# Design review of a minibinder for a DUF192 domain-containing protein

The surface covered by the binder combined a helical stretch of the target, a DUF192 domain-containing protein from Acidobacteriota, with neighboring loops bearing aromatic and charged side chains. The binder was a 72-residue minibinder with three helices. All structures and binding effects described here were computed, so however plausible, they remain unmeasured predictions.

Target sequence: MFRVVLVGALLAVVPTTASEAPEWAVAVFPSGTEFTLEIAATPQERMVGYMFREEVGKNEGMLFLFEATERHGIWMKNCRVPLDIIWLDEQFRVLEIVADAQPCPADGACPSMEPMVAARYVLEIAGGRAAEEKLARGDVLIIHSDPAL

Starting binder sequence: TYYEFPEPENPEEQERMIEEFLRELKRLAEEKYSPEDREIFERHLKEAEEEYEKNPGPLKEFIENLYEILHR

The target's helix presented P43, Q44, E45, M47 and V48, while its loops supplied M51, F52, W75, K77, N78 and R80, among others. Each design was made from, and compared with, the parent sequence, meaning the best binder up to that point. Swaps always refer to binder residues.

Design 1. Y33R+E68D changed a loop tyrosine that lay against target V48 and F52, and a helix 3 glutamate that grazed target K77. Against the target, this form was predicted to perform worse than the parent sequence. No reliable bound structure emerged. A charged arginine may have suited the nonpolar patch poorly, but neither swap was tested alone.

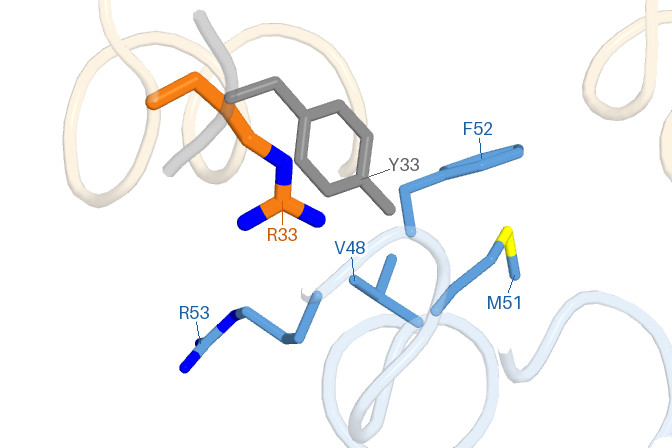
Y33R near target V48, M51, F52 and R53, with the old side chain in gray, the new one in orange and target residues in blue. Only one of the repeated predictions is pictured each time, with dashes for its possible hydrogen bonds; some don't hold up in repeat predictions, and the text doesn't count them.

Design 2. L28I altered a helix 1 leucine resting on target Q44, E45 and V48. The binder with this swap was predicted to roughly match the parent sequence, which stayed in place. Isoleucine kept the same partners, and the binder shifted, bringing its F41 to target V48 and its H71 to target M51. Either isomer apparently filled the space adequately.

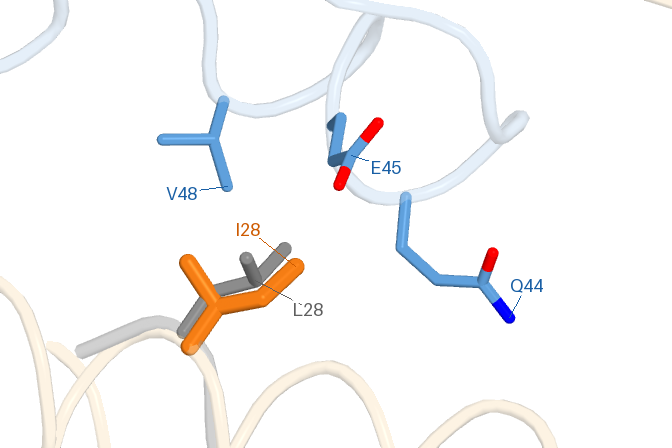
L28I with target Q44, E45 and V48.

Design 3. Y33F removed the hydroxyl from the loop ring that met target V48 and F52. The model indicated improved binding, and this became the parent sequence. Phenylalanine retained both contacts in a shifted pose. The patch probably preferred a wholly nonpolar ring, since burying a hydroxyl is costly unless it finds a hydrogen-bond partner.

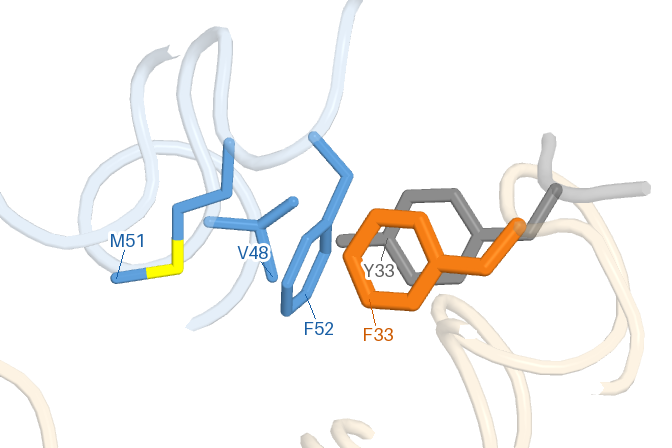
Y33F with target V48, M51 and F52.

Design 4. F21H+D37N replaced a helix 1 ring touching target P43, Q44 and M47, and a helix 2 aspartate that met target F52 and formed a salt bridge with target R80. This form was predicted to perform worse than the parent sequence and was dropped. In a shifted pose, H21 hydrogen-bonded to target Q44 and kept M47 but left P43, while N37 kept F52 without the salt bridge. Binder H71 also reached target M51 and N78. The added contacts seemingly did not repay the lost charge pair, the reduced nonpolar cover, or both.

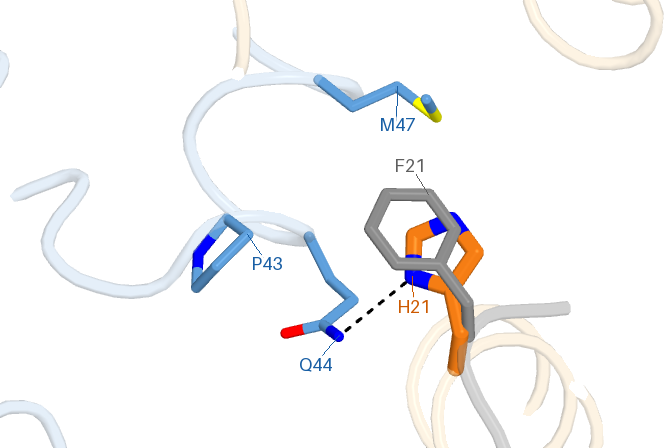
F21H with target P43, Q44 and M47.

Design 5. D37T+F41L changed the aspartate paired with target R80, along with a helix 2 ring that contacted target V48, M51 and F52. The resulting binder was expected to underperform the parent sequence by a wide margin and was set aside. The model could not place it with confidence. Threonine cannot form a salt bridge and leucine offers less surface than phenylalanine, so either swap could have contributed.

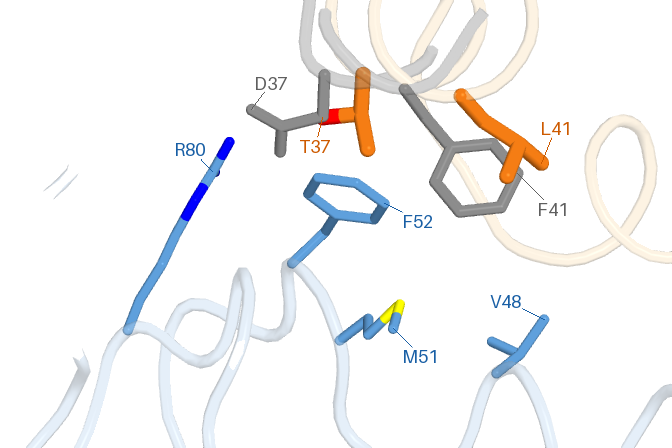
F41L and D37T with target V48, M51, F52 and R80.

Design 6. F5L altered a residue in the binder's N-terminal loop that had no consistent target contact. Computed binding was essentially unaltered, and the swap was not adopted here. Leucine settled against target P43, but this peripheral contact appeared to add little.

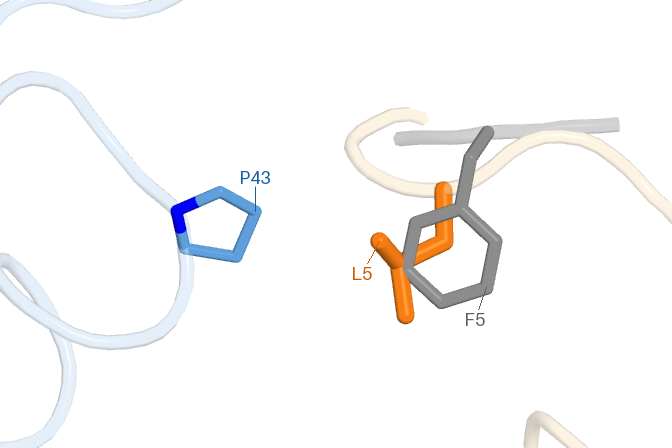
F5L with target P43.

Design 7. F5L+L70V combined that loop swap with a change in helix 3, where L70 touched target M47 and hydrogen-bonded through its backbone to target N78. The predictions put this form ahead of the parent sequence, and both swaps were carried forward. V70 preserved those interactions and added target M51, which binder F33 now also reached, while L5 only brushed target P43. Because F5L alone had been neutral, L70V probably made the difference, perhaps because a shorter side chain let the binder sit more snugly over the methionines.

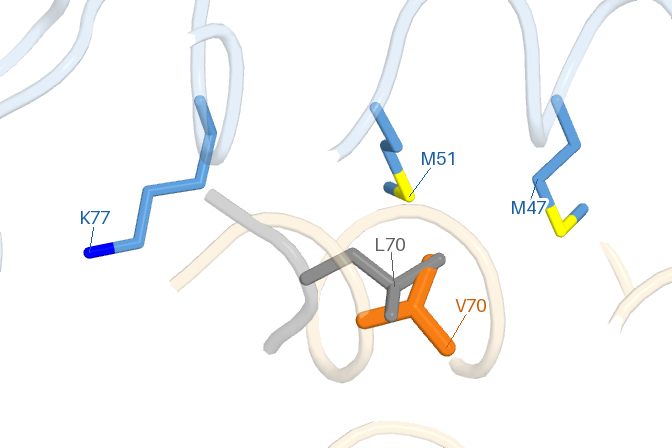
L70V with target M47, M51 and K77.

Design 8. Y3F+E4G changed the N-terminal loop, where Y3 touched target E70. Binder E4 formed a salt bridge with target R46 and hydrogen-bonded to the backbone of target E67, though close to that residue's like charge. The modelled binder matched the parent sequence, and neither swap was kept. F3 made a backbone hydrogen bond to target R46, and G4 only skimmed target R46 and E67. Losing an attraction and a repulsion together may have balanced out.

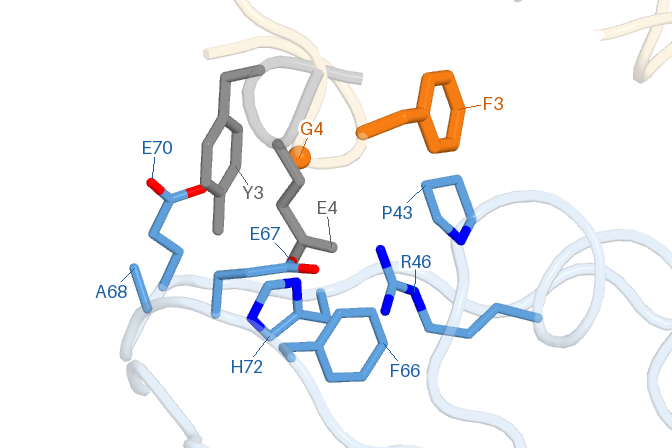
E4G and Y3F with target P43, R46, F66, E67, A68, E70 and H72.

Design 9. N10T+E31R+H44M changed positions in the N-terminal loop, helix 1 and helix 2, none in sustained contact with the target. The prediction was for improved binding, and all three swaps entered the parent sequence. T10 and R31 stayed clear of the target, and M44 lightly touched target N78. Binder L28 and F41 gained contact with target V48, while binder H71 lost target M51. A subtle repacking was possible, but the contacts did not clearly explain the gain or single out a swap.

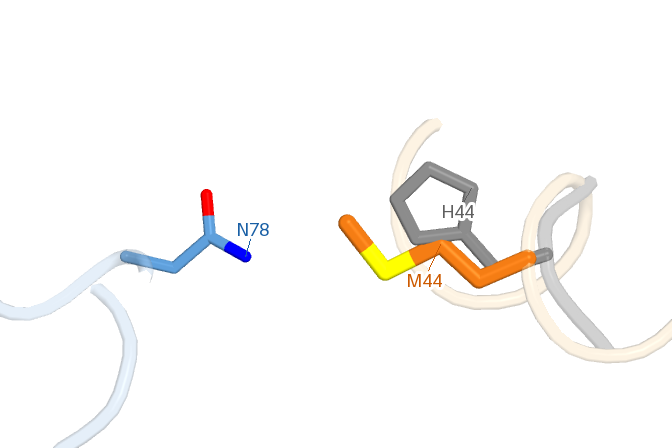
H44M with target N78.

Design 10. L5V+E24V+K32I altered the loop leucine that brushed target P43, and two helix 1 residues. Of these, E24 lay against target Q44, and K32 formed a salt bridge with target E38 while near the like-charged target R53. Against the target, this form was predicted to perform far worse than the parent sequence, and it was discarded. It yielded no dependable pose. Losing the salt bridge may have mattered, as may adding beta-branched residues, which tend to destabilize helices.

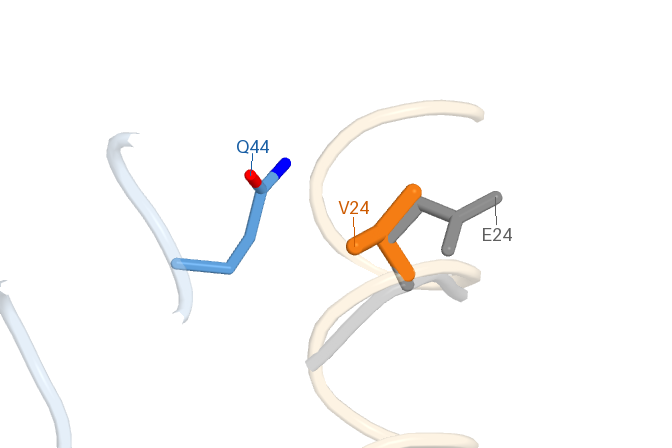
E24V with target Q44, the variant laid onto the earlier design's pose.

Design 11. Y2H+I40F+M44N replaced a loop tyrosine resting on target W75, and helix 2 residues that grazed target F52 and N78, respectively. The binder with these swaps was expected to underperform the parent sequence and went no further. F40 lay more fully against target F52, but H2 and N44 made no lasting contact, and binder F41 lost target V48. The polar replacements may have given up useful packing, or the larger ring may have displaced its neighbor.

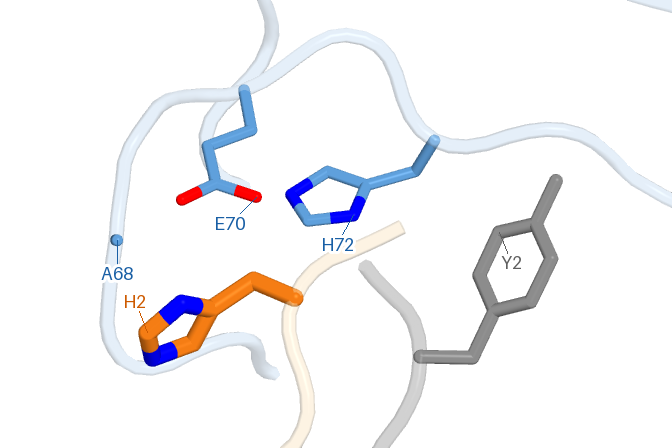
Y2H with target A68, E70 and H72, the old binder laid onto the new pose.

Design 12. L28I+E36K+L59F+Y67H revisited the leucine over target Q44, E45 and V48, and changed a helix 3 tyrosine touching target M47 and W75. Binder E36 in helix 2 and L59 in helix 3 had no regular target partners. The model returned improved binding, making this the parent sequence. I28 and H67 kept their predecessors' contacts, and K36 and F59 remained off the interface. Binder L5 met target P43 more fully, while binder F41 lost target V48. These small differences left the gain unexplained, although the neutral result for L28I on an earlier parent suggested that the other swaps were involved.

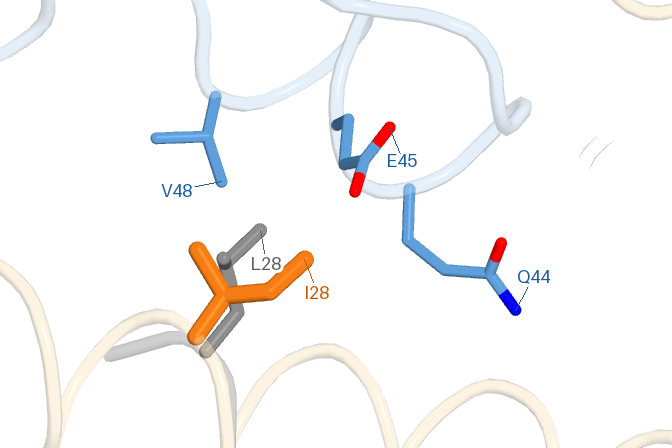
L28I with target Q44, E45 and V48.

Design 13. M17A shortened a helix 1 residue with no persistent target contact. This form was computed to perform on a par with the parent sequence, which was retained. Alanine made no contact either and suits helices well, which probably explained the tolerance.

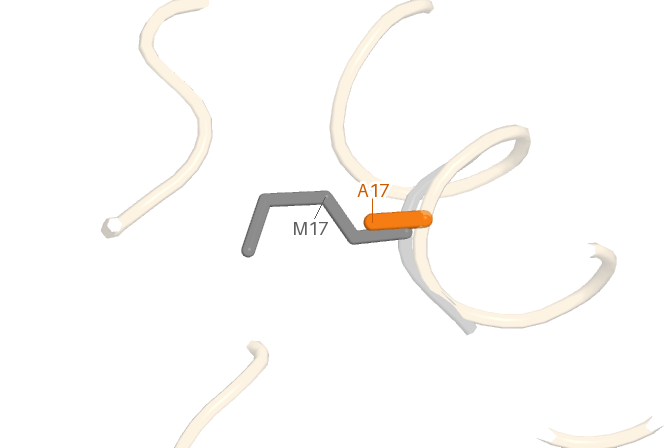
M17A, with no target residue close enough to be drawn.

Design 14. E24R+I40V+F41L changed the glutamate against target Q44, the isoleucine at the edge of target F52, and the ring on target M51 and F52. The binder was predicted to fall far short of the parent sequence and was not kept. R24 still met target Q44 and V40 rested on target F52, but L41 had no stable hold on the target. F41L had also been present in design 5, making the lost ring the leading suspect, though it was never isolated. Position 24 had likewise changed in design 10 and could not be cleared.

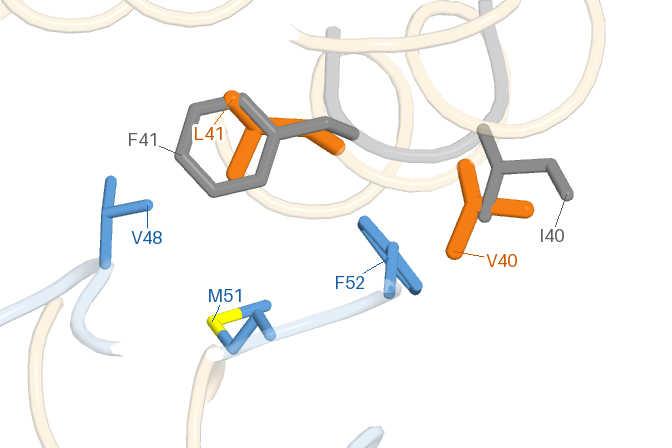
F41L and I40V with target V48, M51 and F52.

Design 15. Y2N+P58T replaced a tyrosine that by now only grazed target E70, and a loop proline without steady target contact. Predicted binding was about the same, leaving the parent sequence unchanged. Neither new residue engaged the target. The tyrosine thus seemed dispensable in this parent, which cautioned against blaming position 2 for design 11.

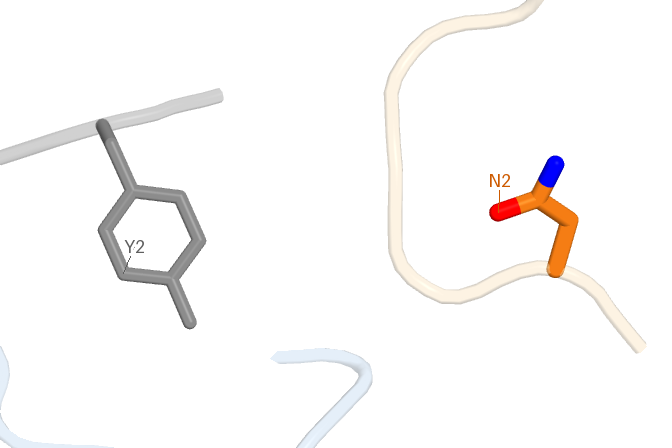
Y2N, with the old binder laid onto the new pose and no target residue close enough to be drawn.

Design 16. R72Q changed the binder's last residue, whose backbone hydrogen-bonded to target K77. In the model this form performed about as well as the parent sequence, and it was not adopted. Q72 kept the bond, presumably because a main-chain interaction depends little on the side chain.

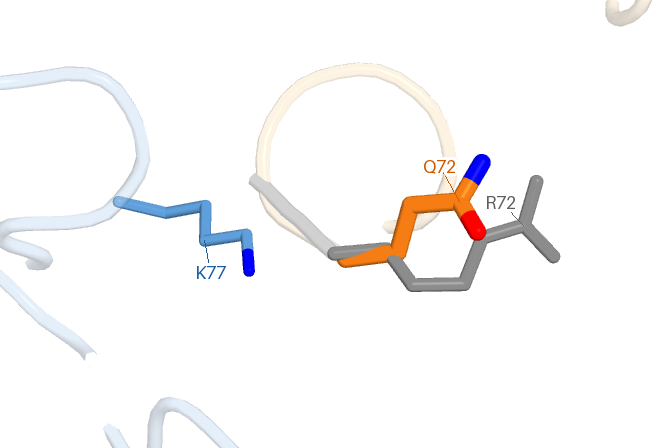
R72Q with target K77.

Design 17. Y2N+Y3F+E39A altered the loop tyrosines that skimmed target E70 and rested on target P43, respectively, plus a helix 2 glutamate with no consistent target partner. This binder was expected to match the parent sequence, which again stood. N2 and A39 made no sustained contact, and F3 left target P43 to brush target E67. The N-terminal loop appeared able to rearrange at little cost.

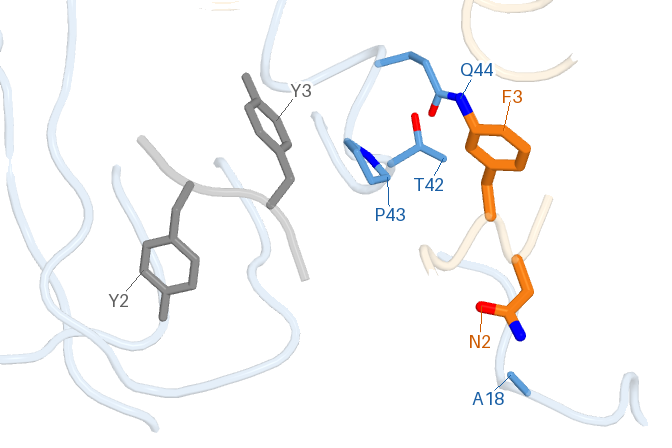
Y3F and Y2N with target A18, T42, P43 and Q44, the old binder laid onto the new pose.

The best binder overall was design 12, which carried F5L+N10T+L28I+E31R+Y33F+E36K+H44M+L59F+Y67H+L70V. It was predicted to bind far better than the starting sequence, with a confidently modelled interface.

Final binder sequence: TYYELPEPETPEEQERMIEEFLRELKRIAERKFSPKDREIFERMLKEAEEEYEKNPGPFKEFIENLHEIVHR

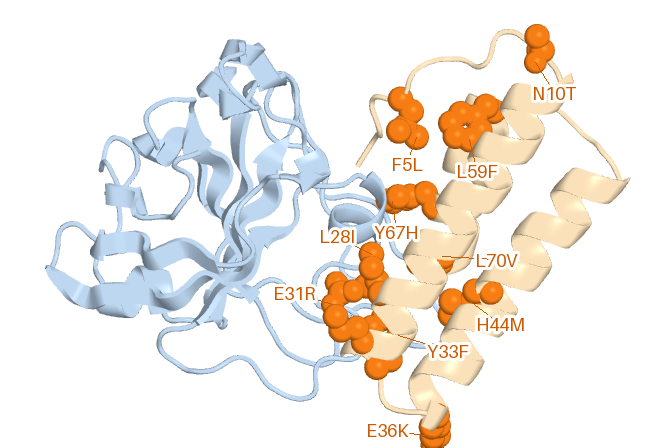
The whole final complex, with the target in pale blue, the binder in pale orange and side chains that differ from the start as orange spheres.

The predictions favored nonpolar cover over target M47, V48, M51 and F52. At binder position 33 this meant phenylalanine over tyrosine, and at 70 a compact valine over leucine. Position 41 appeared to need its aromatic ring, while 28 accepted leucine or isoleucine. Binder F21, L25 and L66 completed the cover of target M47, with H67 and H71 spanning target M47 and W75. At the rim, the favored designs kept an acid at binder 37 for target R80, a base at 32 for target E38, and glutamate at 24 beside target Q44. Binder positions 2 to 5, 17, 39, 58 and 72 tolerated change.

On the same predictions, the changes to avoid were leucine at binder 41, charge at 33, a polar ring at 21, and loss of either rim salt bridge. Each was tested only alongside other swaps, so these cautions remained inferences.